Q: A phenylalanine on one strand of the target, a META domain-containing protein from Stappiaceae, lies among the residues that this nanobody faces. The sequences are numbered straight along each chain, with no antibody scheme.

Target: MRKYVRLRWLMSACLVSALGAFSSAPADAQDAEVPLDLLGNWKAETIDGTPVAADVVTLLEFEEAGTVDGNGGCNQIFGPLRTEGRNIRIGPLSVTRKACPPDVLNQEKAFLKALNATRDFKKLPAEGALLLLDGQGTEVGRFVYAD

Starting nanobody: QVQLQESGGGLVQAGGSLRLSCAASGSIPPHQLMGWYRQAPGKEREFVAGIASPRFIEYADSVKGRFTISRDNAKNTVYLQMNSLKPEDTAVYYCAVGNPNGSIYFLDDADDYGYWGQGTQVTVSS

How do the two meet?

A: That phenylalanine is target F78, and binder H31, A52, S53 and F56 gather around it. The binder's CDR3 runs along target L93 to V95, making backbone hydrogen bonds, and binder D108 and D109 pair with target R97. However believable they seem, all structures and binding effects here are computed, not measured. Each variant is compared with the reference, the best design so far, which begins as the starting nanobody.

Q: Is the target bound less tightly after R55Y?

A: No, about equally tightly, by prediction. Binder R55, in CDR2, forms salt bridges with target E63 and D69. Tyrosine gives up both and only grazes target Q76, and the pose shifts. Those charge pairs may be worth little, as is common when water competes for them. The reference stays.

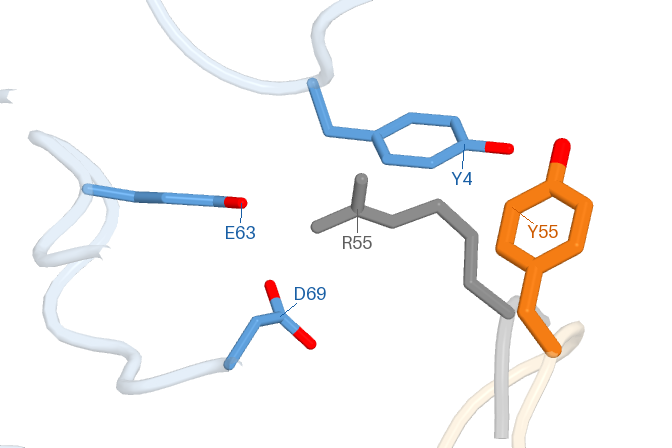
R55Y near target Y4, E63 and D69, with the old side chain gray, the new one orange and target residues blue. Throughout, dashed lines are the polar contacts of just the one model drawn; the text goes by what most predictions agree on, which may be fewer bonds.

Q: Is R55Y/Y105S likely to hurt the interaction?

A: Yes, it likely hurts badly, and no reliable pose emerges. In the reference, binder Y105 in CDR3 rests on target P92 while its backbone hydrogen-bonds to target L93 and V95. Since R55Y alone is tolerated, suspicion falls on Y105S. Serine has the same backbone atoms, but the ring may be what holds them in register.

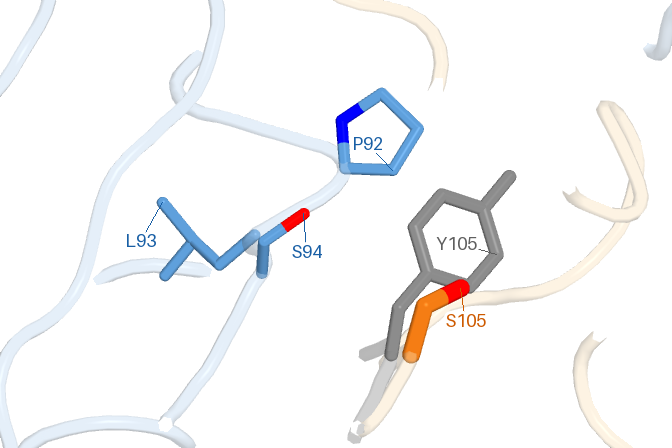
Y105S laid onto the earlier design's pose, with target P92, L93 and S94.

Q: Does R55K reduce the binder's hold?

A: No, the modelled hold is essentially unaffected. Lysine keeps the positive charge yet finds no lasting partner as the pose shifts. The bridges to target E63 and D69 again look dispensable, but with nothing gained, arginine remains.

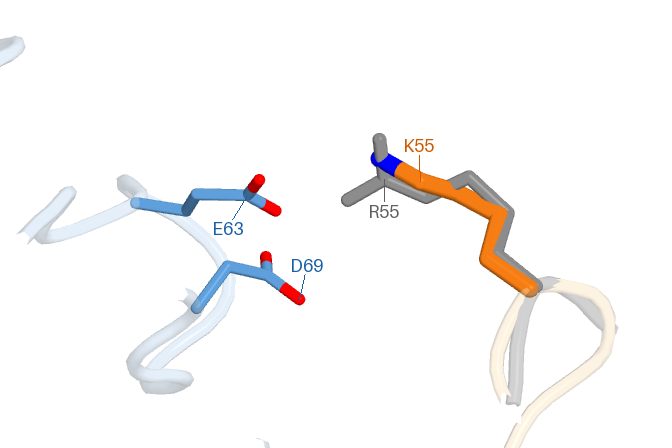
R55K beside target E63 and D69, with the old binder laid onto the new pose.

Q: Any binding penalty from P29Y/F56E?

A: Yes, a large predicted penalty, with no dependable pose. Binder P29, in CDR1, has no steady contact, whereas binder F56, in CDR2, nestles among target Q76, I77, F78, S94, V95 and T96. Burying a carboxylate there, near the acidic target D69, would plausibly be costly. Losing the proline could also disturb CDR1, so the blame cannot be divided.

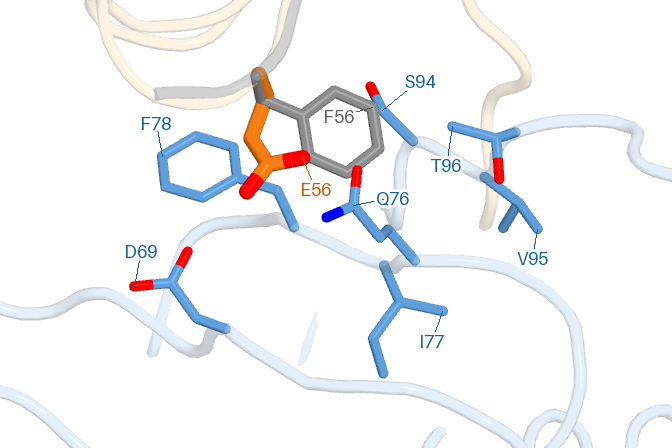
F56E laid onto the earlier design's pose, with target D69, Q76, I77, F78, S94, V95 and T96.

Q: What happens to affinity with Y115F?

A: Predicted affinity holds steady. Binder position 115, at the end of CDR3, has no consistent contact with or without its hydroxyl. The pose shifts and binder L107 comes to rest on target S94, to no evident benefit, so the reference stands.

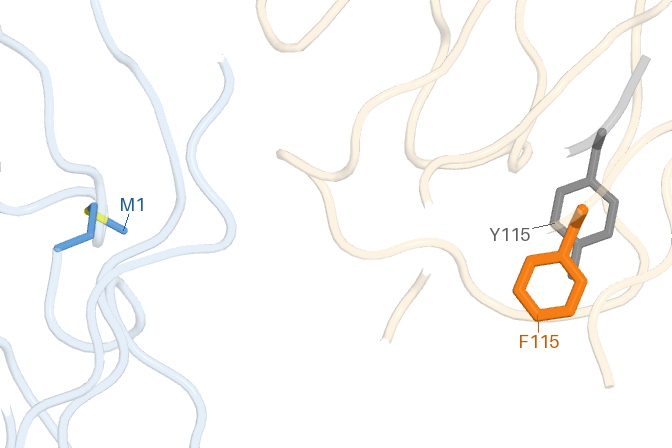
Y115F, shown with target M1.

Q: Is the effect of S53W/Y115F positive, negative or null?

A: Roughly null in the prediction. Binder S53, in CDR2, touches target F78; tryptophan keeps that contact and adds target T67, which binder H31 loses. In the shifted pose, binder F115, Q1, V2 and P29 also meet the target's N-terminal stretch at L19, A21 and F22. That stretch may be flexible, which could explain why the extra contact buys nothing. Neither replacement is kept.

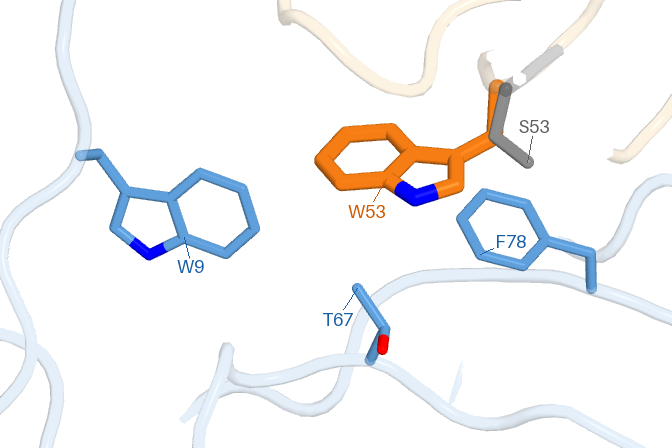
S53W with target W9, T67 and F78, the old binder laid onto the new pose.

Q: Does F106Y loosen the binding?

A: No, it is predicted to tighten it. Either ring at this CDR3 position lies against target V95 and R97. The pose shifts, and binder L107 now packs against target S94 and V95 and makes a backbone hydrogen bond to V95, while binder I104 lets go of V95. The hydroxyl shows no hydrogen bond of its own, though it may suit the polar surroundings of the arginine. This variant becomes the reference.

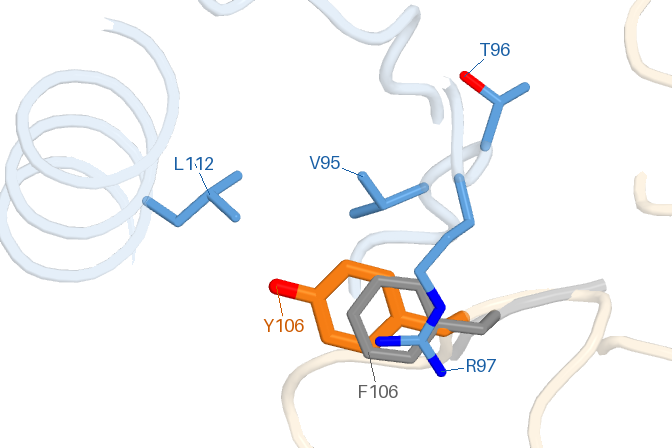
F106Y with target V95, T96, R97 and L112.

Q: Should H31T/E58Q be expected to harm the interaction?

A: No, it should help. In CDR1, binder T31 keeps the histidine's contact with target F78 but not with T67. In CDR2, binder Q58 touches target T96 as glutamate does and adds a hydrogen bond to the backbone of target R97. An amide can donate a hydrogen bond where a carboxylate cannot, which is a plausible source of the gain, though neither replacement is tested alone. Both join the reference.

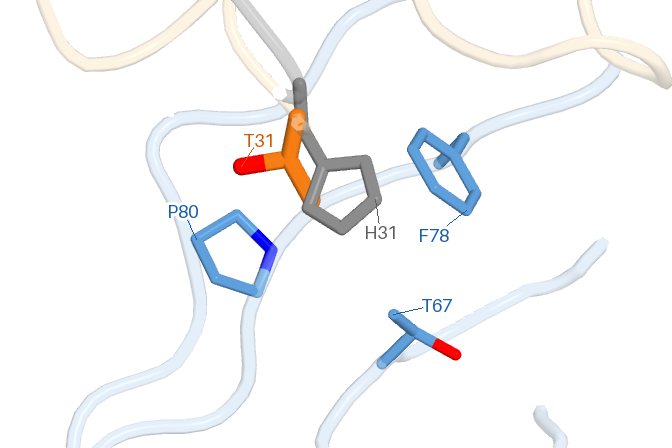
H31T with target T67, F78 and P80.

Q: Does I104T weaken the grip?

A: Yes, the computed grip is weaker. Binder I104, in CDR3, leans on L112 of a target helix. Threonine trades that for a hydrogen bond to target N116, and an exposed polar bond apparently does not repay the lost hydrophobic packing. Isoleucine stays.

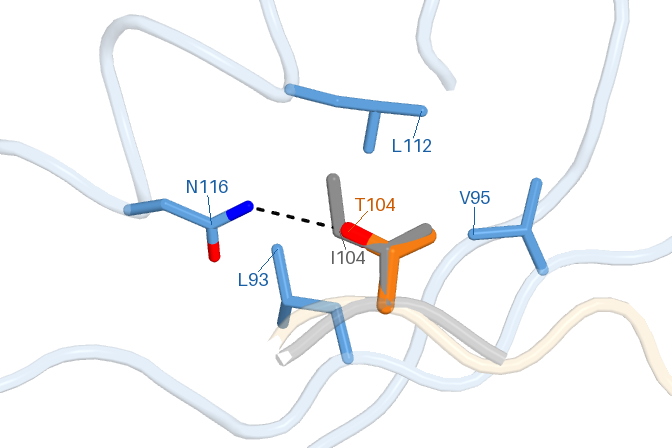
I104T with target L93, V95, L112 and N116.

Q: Is there a cost to Y106F?

A: Yes, predicted binding suffers. Phenylalanine lies on target V95 and R97 just as tyrosine does, so the contacts do not explain the difference. Still, the preference for tyrosine now appears in both directions and in two backgrounds, and the reference keeps it.

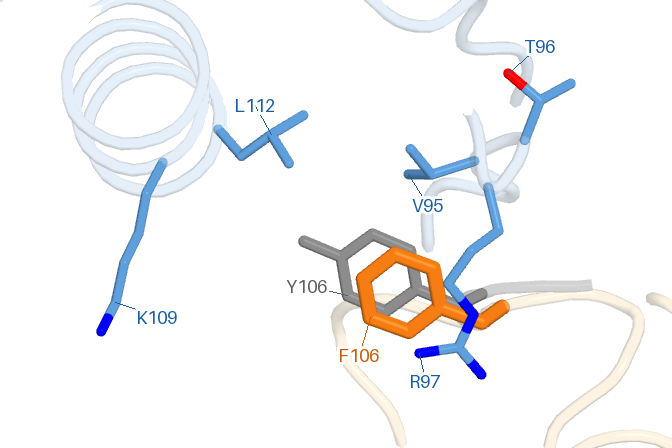
Y106F with target V95, T96, R97, K109 and L112.

Q: Where does affinity go with L33F/S53L?

A: Predicted affinity falls steeply. Binder position 33, in CDR1, only brushes target S94 with either side chain, and binder L53 has less contact with target F78 than serine does. Binder Q58 loses its hydrogen bond to target R97, and binder L107 loses both its packing and its backbone bond with target V95. The added bulk may unseat the neighboring loops. Size alone at 53 is a doubtful explanation, since tryptophan is tolerated there in an earlier background, and neither replacement is isolated.

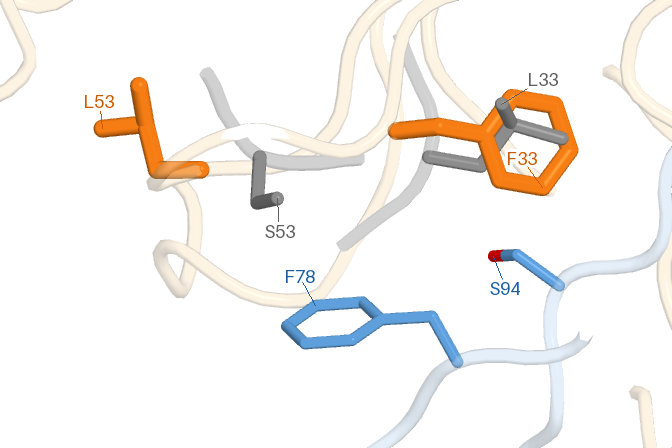
L33F/S53L with target F78 and S94.

Q: Is F56Y positive, negative or neutral for affinity?

A: Negative, as modelled. Binder Y56 still meets target Q76, I77 and F78, but it touches D69 and no longer reaches S94, V95 or T96. The pocket may have no comfortable place for a hydroxyl on a ring this long. The reference is unchanged.

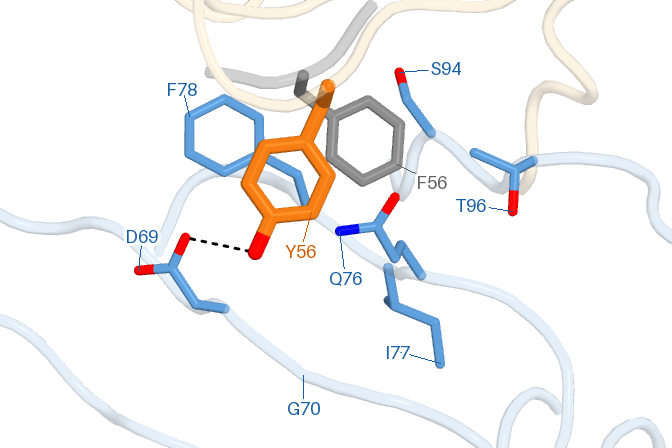
F56Y with target D69, G70, Q76, I77, F78, S94 and T96.

Q: Is binding less tight after P30I?

A: Yes, less tight in the prediction. Binder P30, in CDR1, merely skims target W9, and isoleucine has no stable contact. The pose shifts, bringing binder T31 onto target G79 and taking binder L107 out of its packing with target V95. The proline probably matters through the shape of the loop, and it is retained.

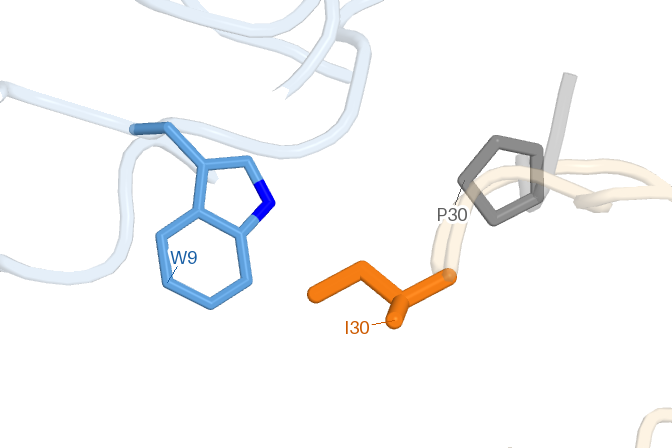
P30I, shown with target W9.

Q: Is F56Y/D109H likely to damage the interaction?

A: Yes, severely, by prediction. Binder Y56 again turns toward target D69. In CDR3, binder D109 forms a salt bridge with target R97, while histidine finds no steady partner. The drop exceeds that of F56Y alone, suggesting that this charge pair contributes, at least in that background. Neither replacement goes forward.

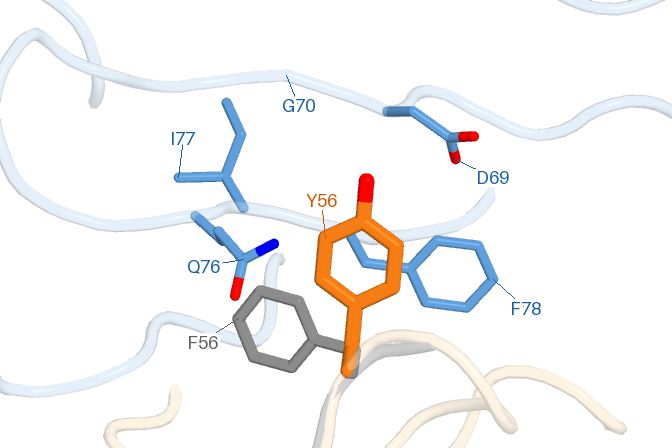
F56Y with target D69, G70, Q76, I77 and F78, the old binder laid onto the new pose.

Q: Does F56L lessen the binder's hold?

A: No, the predicted hold becomes firmer. Binder L56 keeps target Q76, I77, F78 and T96 but gives up S94 and V95, and binder A52 leaves target F78. The lost contacts do not account for a gain. Perhaps a smaller, wholly nonpolar side chain fits with less strain, which would agree with the results for tyrosine and glutamate. This variant becomes the reference.

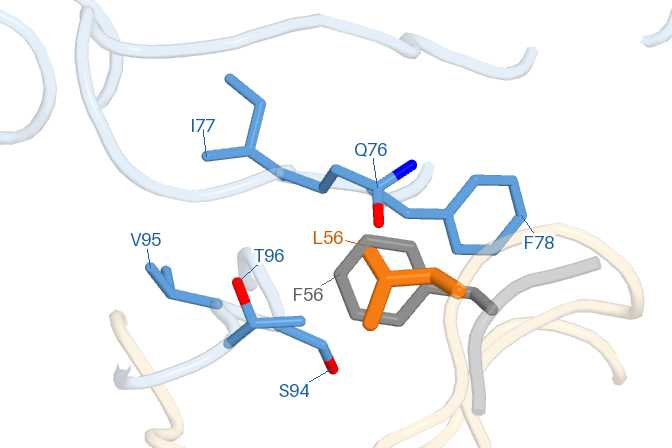
F56L with target Q76, I77, F78, S94, V95 and T96.

Q: Which design comes out best overall?

A: The one carrying H31T/F56L/E58Q/F106Y. It is predicted to bind far better than the starting nanobody, and its interface is modelled with confidence.

Final nanobody: QVQLQESGGGLVQAGGSLRLSCAASGSIPPTQLMGWYRQAPGKEREFVAGIASPRLIQYADSVKGRFTISRDNAKNTVYLQMNSLKPEDTAVYYCAVGNPNGSIYYLDDADDYGYWGQGTQVTVSS

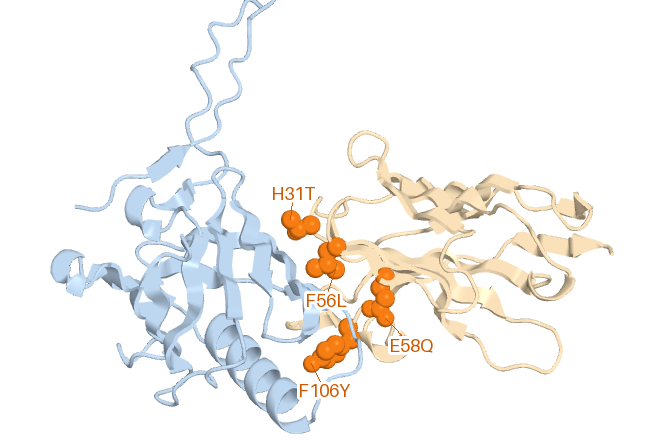
The whole final complex, with the target pale blue, the binder pale orange and the side chains that differ from the start as orange spheres.

Q: What does this target want from a binder?

A: The predictions favor a compact hydrophobe at binder position 56, against target Q76, I77, F78 and T96, with leucine ahead of phenylalanine and tyrosine behind both. They favor a CDR3 whose backbone pairs with target L93 and V95 through binder S103, Y105 and L107, supported by a ring at 105 on target P92, isoleucine at 104 on target L112 and tyrosine at 106 on target V95 and R97. Around target R97 they favor aspartates at binder 108 and 109, and glutamine at 58 as a hydrogen-bond donor, supported only in combination with threonine at 31 beside target F78.

The salt bridges of binder R55 and added contacts with the target's N-terminus appear to matter little. The predictions argue against polar groups at binder 56 and 104, shrinking 105, removing the charge at 109, replacing the proline at 30, and enlarging 33 and 53 together.